Design review of a minibinder against a DUF4268 protein

The site on this DUF4268 domain-containing protein from Sorangium cellulosum posed a mixed chemical problem. Its strands and loops placed aromatic rings among several arginines and a few acids, so a binder had to cover nonpolar surface without stranding charged groups away from water. All structures and binding outcomes described here were computed, not measured.

Target sequence: MKGEAYRRYFQVLIDELRDKHRPTGIRAALPQNWHSFQSGIAGVSYGSSFALGGRVRAEVYIDFGEADRNEAVFDRLYVQRSEIEASFGGPLEWERLDDRRACRIAAYRAGAIQDADTRLQEIRARAIERLLKLRTVFGSLLQRELRGQDGQPVPSL

Starting binder, 93 residues: QSLEEIFKSLETSDFFEEFKEIFENFGLSDKVVQEFLKDLVKLARTSTESTFFKNLEKLARKLMKKPFGNDPSEQMFDQFLEAVEELVKMYLQ

Modelled complex:
Amino acid sequence: MKGEAYRRYFQVLIDELRDKHRPTGIRAALPQNWHSFQSGIAGVSYGSSFALGGRVRAEVYIDFGEADRNEAVFDRLYVQRSEIEASFGGPLEWERLDDRRACRIAAYRAGAIQDADTRLQEIRARAIERLLKLRTVFGSLLQRELRGQDGQPVPSL
Amino acid sequence: QSLEEIFKSLETSDFFEEFKEIFENFGLSDKVVQEFLKDLVKLARTSTESTFFKNLEKLARKLMKKPFGNDPSEQMFDQFLEAVEELVKMYLQ
């Protein structure tokens, strides 16, 4: 039951991102509480999740395959957090996730899949706006950080 | 009250339905939830307080492997483990 509700919610989100903002690689929704979108940077994705405790997030997910590398990139971004949050237009949750391989940077709001349809529309519209803002703010920033680290250019979005 | 006794009570607690919802979100049946609860009791009996959550992570990875026939993606596993660990922590408080 919840799986199909997630599929319906995320299918509208995916379709809007594809139709209005032309991201590539976006596919049909799955019956799951989270979806991930390619960033054009290997090891970095954007995504949205329904999290425990009635929260919804839009996120940057960092996983280059090694915890030490992920944490090094995360920590370099973290020291710039004031500038990044100013560009983003609000606070972010900086989740280093020390007990896991990946790192996450996210914006949360209240919401659950059982909410009324009108509230789900509002939640989804906000999630789309936050995902696009994350892409704008972090896309060029991560390309610069990775270029400075190993000198190899990363494909632009 | 020992961790083993606490987890033996989980099936009769208000938290049981929340575990079923998490598992449903990841395509895992109510039977898998019941297997998980039995394994959780075993973990509580065989783990120290400092090793319990490390062993819980191992259990979660094993459970996520079963319905797909392969290891889950790291991101899917992270989502599942986060939900399970948060709910276990809430139950223990």

Each candidate was made from the best design so far, the parent, and its substitutions were carried forward only if it ranked better.

The first candidate, Q75M with E85D in helix 5, ranked far worse. Binder Gln75 had lain against target Trp34 and Tyr61 and hydrogen-bonded to Ser36, while binder Glu85 had formed a salt bridge with target Arg100. No reliable complex was predicted afterward. Losing the amide, shortening the acid, or both could have been responsible.

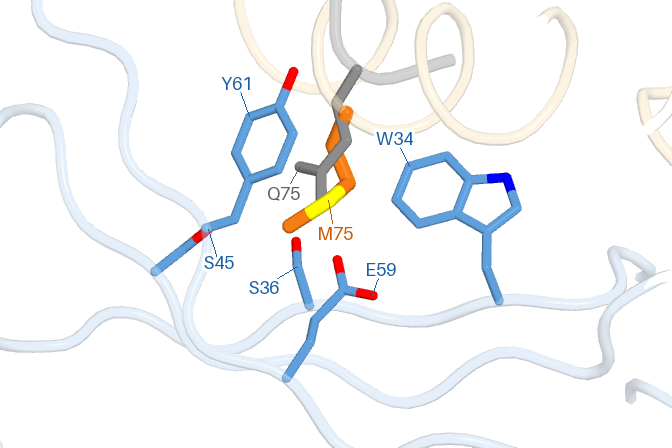
Q75M near target Trp34, Ser36 and Tyr61, with the old side chain gray, the new one orange and target residues blue. Only one of the repeated predictions is pictured each time, with dashes for its possible hydrogen bonds; a bond that most other predictions lack is treated as absent in the text.

E21Y with E24L, in helix 2, left the ranking about level. Binder Tyr21 only grazed target Lys2, where glutamate had made a salt bridge, and Leu24 found no lasting partner. Binder Glu18 took over the bridge, perhaps compensating, while binder Asn25 and Met90 gained contact with target Gln32 and Leu52, respectively. The parent was retained.

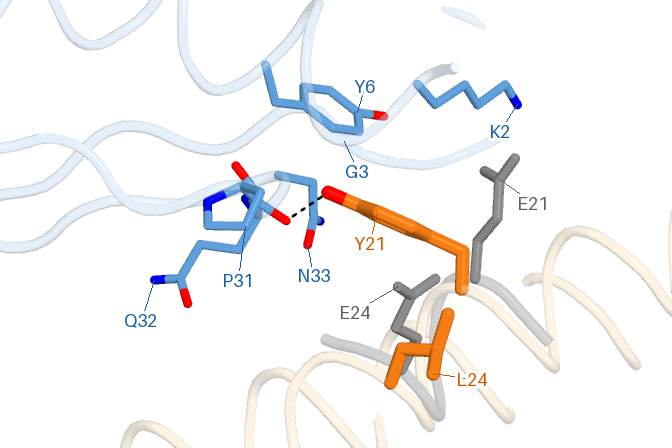
E21Y and E24L near target Lys2, Tyr6 and Gln32, with the old binder laid onto the new pose.

E21K, M76L and E82N together were far inferior by the score. In the parent, Glu21 had paired with target Lys2, Met76 had rested on target Trp34, and Glu82 had bridged target Arg57 and Arg104. The candidate could not be placed with confidence, plausibly because two acids facing positive groups were gone.

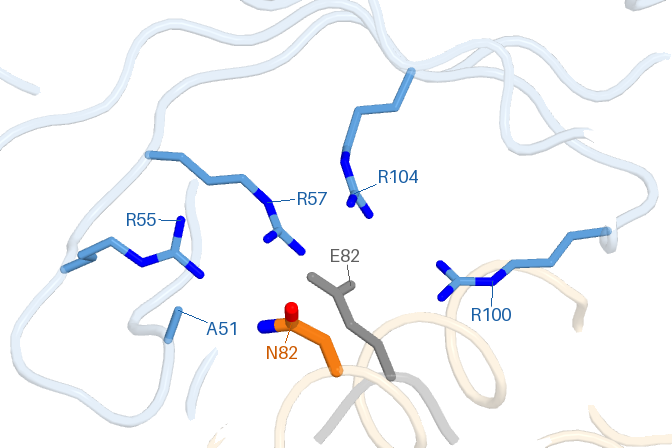
E82N beside target Arg57, Arg100 and Arg104.

A candidate carrying N25H, Q75A and D78F ranked much worse, and its position on the target was uncertain. Binder Asn25 had been peripheral, but Gln75 and Asp78 had hydrogen-bonded to target Ser36 and Tyr61. Alanine and phenylalanine side chains cannot make those bonds, a possible cause that was not tested separately.

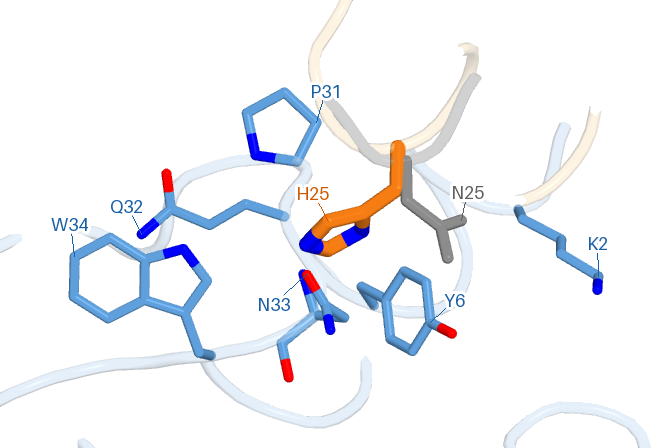
N25H near target Tyr6, Pro31, Gln32 and Asn33, with the variant laid onto the parent's pose.

L10I with E82D ranked better and became the parent. Binder position 10, in helix 1, stayed clear of the target. In helix 5, Asp82 kept the salt bridges to target Arg57 and Arg104 and added one to Arg100, which also gained a backbone hydrogen bond with binder Asp78. The shorter acid may have fitted the arginine cluster more closely, although Ile10 could have contributed indirectly.

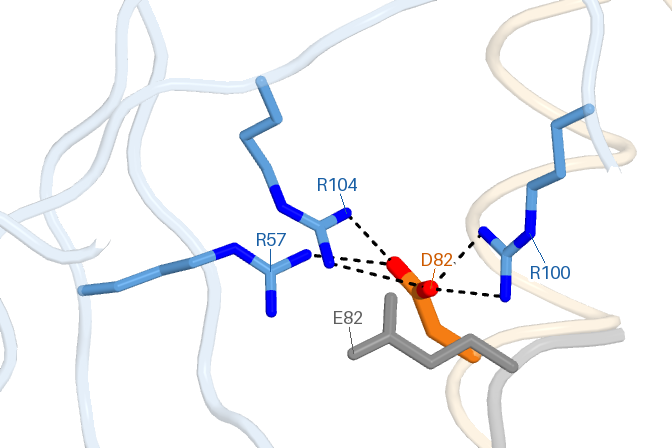
E82D among target Arg57, Arg100 and Arg104.

By the score, E74D with L81I was greatly inferior. Binder Glu74 and Leu81 had leaned on the target's loop residues Arg101 and Arg100, and no dependable arrangement emerged for their replacements. Aspartate has less reach than glutamate, and both new residues are less favorable in a helix, so either fit or helix stability may have suffered.

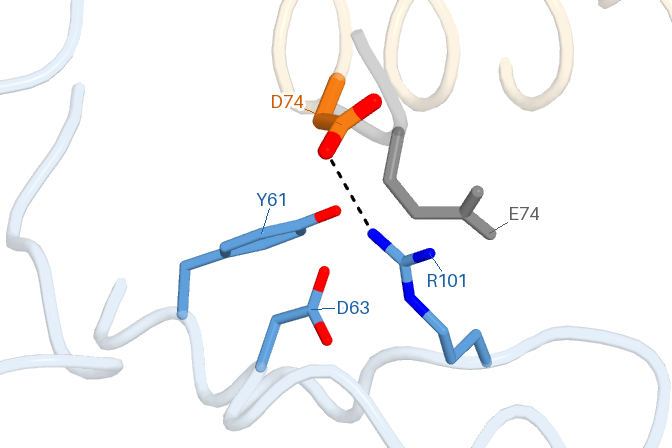
E74D near target Tyr61, Asp63 and Arg101.

Combining E21Q, E24K and Q79L gave a far worse ranking, with no convincing complex. Binder Glu24 had lacked a steady partner, but Glu21 had paired with target Lys2, and Gln79 had touched target Trp34 while hydrogen-bonding to Ser49. Since the Glu21 bridge had been dispensable once before, losing the amide at 79 or making helix 2 more positive seemed likelier explanations.

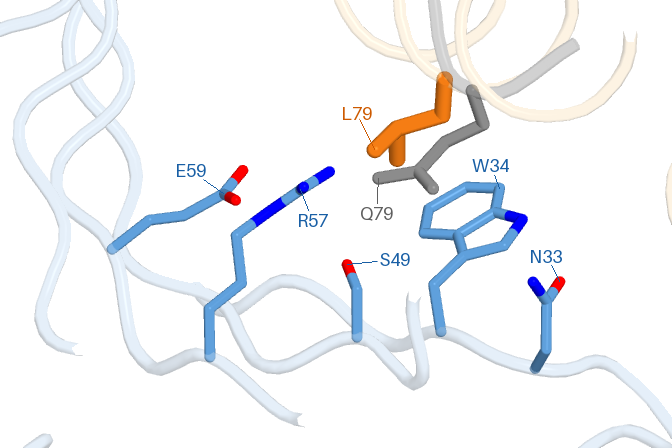
Q79L beside target Asn33, Trp34, Ser49 and Arg57.

D78Y with E85R proved far inferior by the score. Binder Asp78 had hydrogen-bonded to target Tyr61, and binder Glu85 had paired with target Arg100 despite lying near the acidic Asp99. The new side chains had no trustworthy placement. Trading two acids for a bulky ring and a positive charge probably suited this arginine-rich patch poorly.

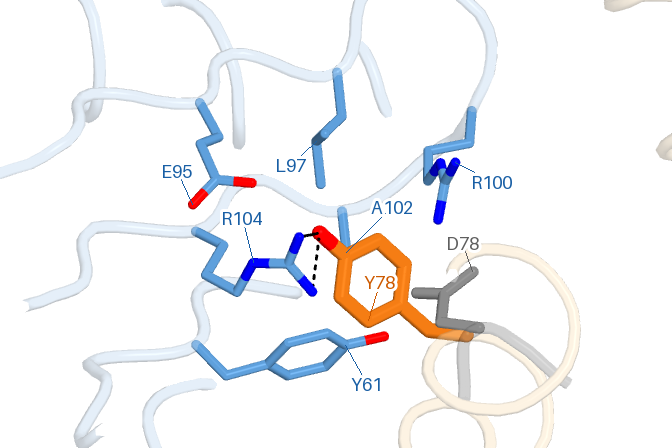
D78Y near target Tyr61, Arg100 and Arg104.

The E21V and E85I candidate ranked worse. Both binder acids gave up their salt bridges: Val21 merely brushed target Lys2, and Ile85 scarcely reached target Asp99 and Arg100. Given the earlier tolerance of tyrosine at 21, this suggested that Glu85 was the more valuable acid.

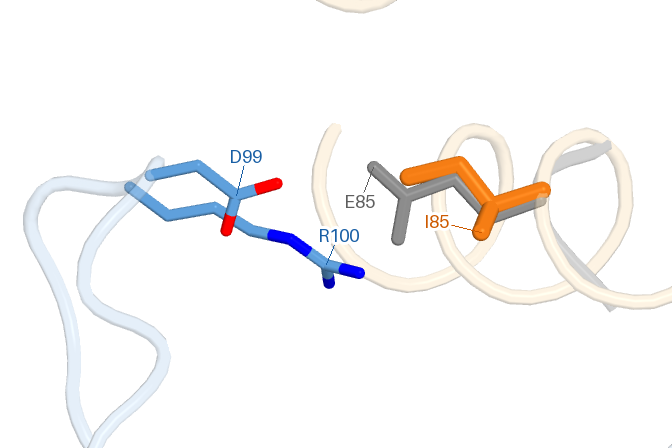
E85I beside target Asp99 and Arg100.

N25L, L81M and E86M were jointly superior by the score and were carried forward. Binder Leu25 settled against target Tyr6, whereas asparagine had only skimmed Pro31 and Asn33. Binder Met81 preserved the contact with target Arg100, and binder Met86 stayed against target Leu52 while giving up glutamate's hydrogen bond to its backbone. Better nonpolar matching at Tyr6 and Leu52 was a reasonable explanation, though no single substitution could be credited.

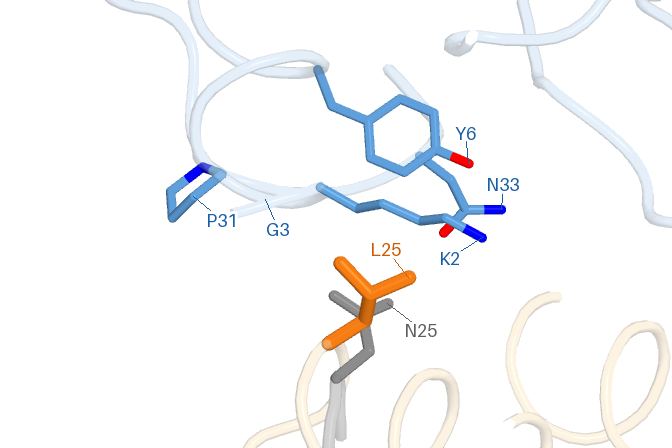
N25L near target Tyr6, Pro31 and Asn33.

With I22M, F26M and E74D, the design ranked far worse and lacked a credible docked structure. Binder Ile22 and Phe26 had made only glancing target contacts, while Glu74 had lain along target Arg101 and shared a backbone hydrogen bond with Tyr61. E74D had now appeared in two heavy losses, which made it suspect, but never on its own.

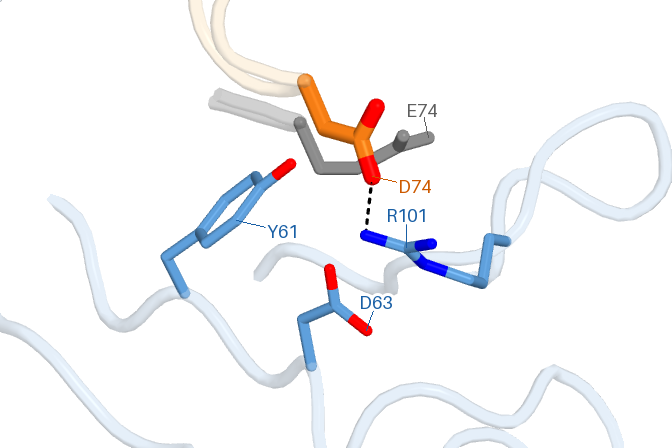
E74D with target Tyr61, Asp63 and Arg101.

F26Y with L87K was much inferior by the score. Binder position 26 still grazed target Asn33 and Trp34, and position 87 still met target Leu52. Elsewhere, binder Gln79 gained a hydrogen bond to target Arg57, Ala83 reached target Leu52, and Glu85 approached the like-charged target Asp99. These contacts did not explain so large a drop, although polar groups may have been costly in nonpolar surroundings.

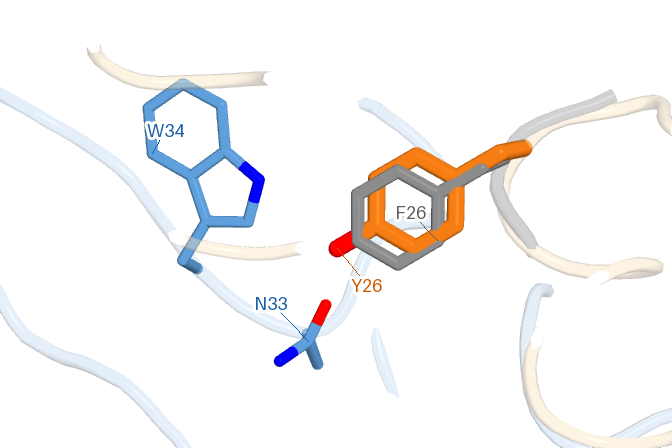
F26Y beside target Asn33 and Trp34.

Q75R with A83D ranked better, giving a new parent. Binder Arg75 kept glutamine's packing against target Trp34 and Tyr61, exchanged the Ser36 hydrogen bond for one to Ser49, and added a salt bridge to Glu59. Arginine can lie against rings while donating hydrogen bonds, which may have offset its closeness to target Arg57. Binder Asp83 hydrogen-bonded to target Asn33 and pressed against Leu52, which alanine had hardly reached. Binder Gln79 also gained contacts with target Asn33 and the Phe50 backbone. Either substitution could have driven the gain.

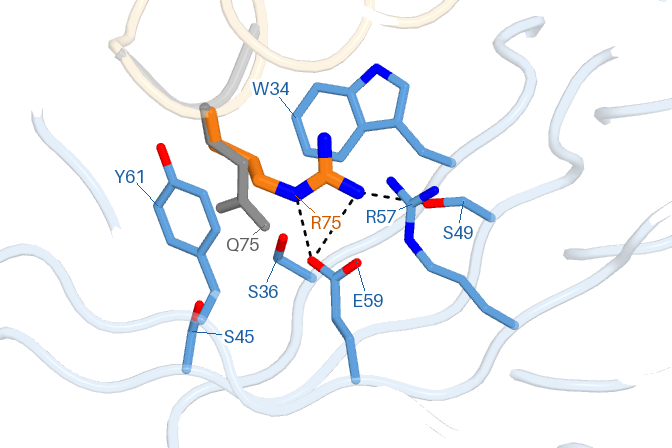
Q75R among target Trp34, Ser49, Arg57, Glu59 and Tyr61.

F7A with V84I came out inferior by the score. Neither binder position engaged the target before or after, yet binder Met81 lost its contact with target Arg100. Removing a large ring from helix 1 or adding bulk to helix 5 may have disturbed the binder's internal packing.

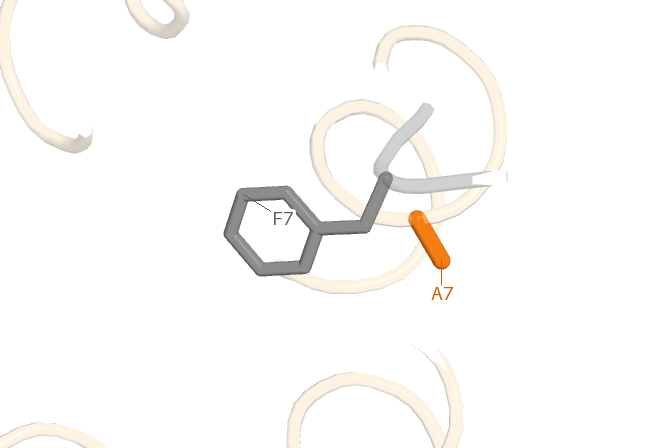
F7A, with no target residue close enough to be drawn.

The candidate with S9K, D71R and F80I ranked far worse. None of these binder positions held a lasting target contact in either form. Binder Met81 again left target Arg100, while binder Asp83 and Met90 gained contacts at target Leu52. An indirect effect on the fold was possible, but the contacts left the size of the loss unexplained.

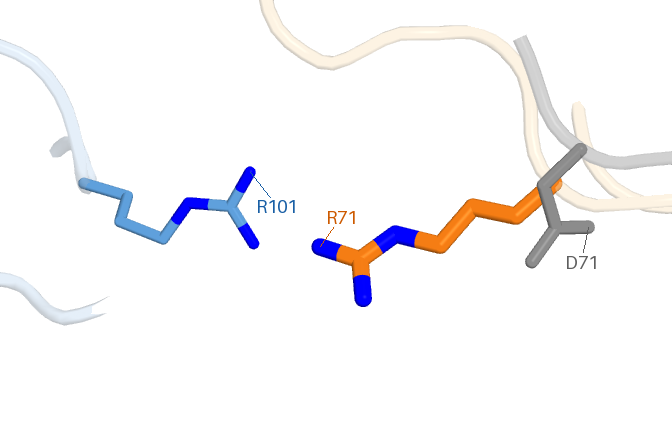
D71R near target Arg101.

D82R with D83E was far inferior by the score and yielded no reliable binding geometry. Binder Asp82 had paired with target Arg57, Arg100 and Arg104, so an arginine there was probably repelled. Lengthening binder Asp83 might also have spoiled its fit against target Asn33 and Leu52.

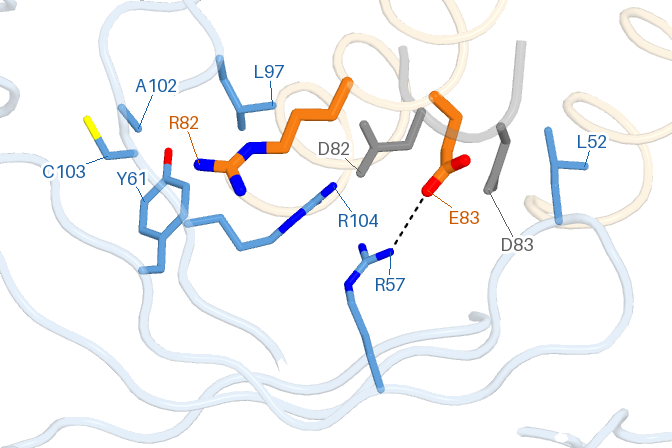
D82R and D83E near target Leu52, Arg57 and Arg104.

E57T with P72L ranked better and was kept. Binder position 57, in helix 4, only brushed target Asp99 before and after, and loop position 72 stayed off the target. Binder Lys54 gained contact with target Asp99 and binder Glu74 with target Asp63, while binder Glu21 lost its packing against target Lys2 but kept the salt bridge. Removing an acid near Asp99 may have eased repulsion, or replacing proline may have let helix 5 adjust.

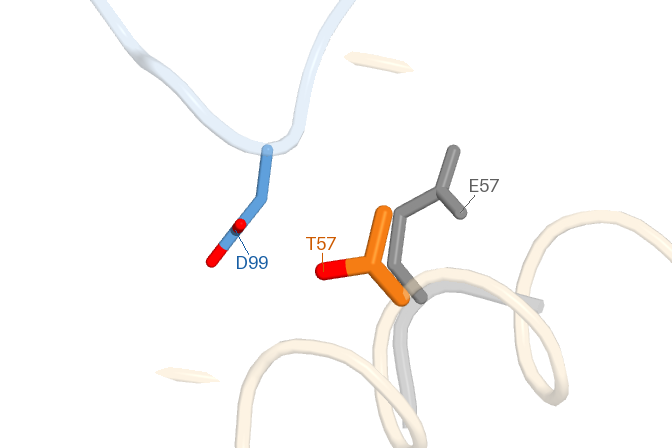
E57T beside target Asp99.

That candidate was the best overall. It carried L10I, N25L, E57T, P72L, Q75R, L81M, E82D, A83D and E86M, ranked far better than the starting design, and had a confidently predicted interface.

Final binder: QSLEEIFKSIETSDFFEEFKEIFELFGLSDKVVQEFLKDLVKLARTSTESTFFKNLTKLARKLMKKPFGNDLSERMFDQFMDDVEMLVKMYLQ

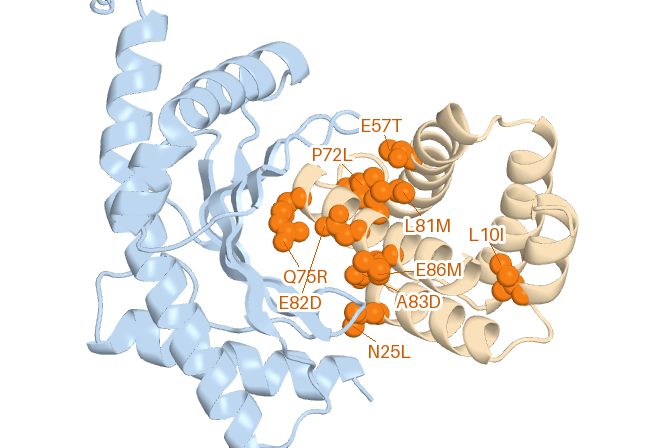
The final complex, with the target pale blue, the binder pale orange and side chains that differ from the start as orange spheres.

The predictions favored an interface carried by binder helix 5, with acids facing the target's arginines: Asp82 at Arg57, Arg100 and Arg104, Asp78 and Glu85 at Arg100, and Glu74 at Arg101. Length appeared to matter, with aspartate preferred at 82 and glutamate at 74 and 85. Around target Trp34 and Tyr61, they favored long side chains that both packed and hydrogen-bonded, as binder Arg75 and Gln79 did, alongside nonpolar Met76. Binder Asp83 supplied a partner for target Asn33, and nonpolar residues suited binder position 25 against target Tyr6, 81 against Arg100, and 22, 86 and 87 around Leu52.

Because substitutions always came in groups, these preferences remained inferences. The predictions disfavored candidates that put positive charge at binder positions 82, 85 or 87, removed hydrogen-bonding groups at 75 or 79, placed an aromatic ring at 78, or replaced the phenylalanines at 7, 26 or 80, even though those rings made little or no contact with the target.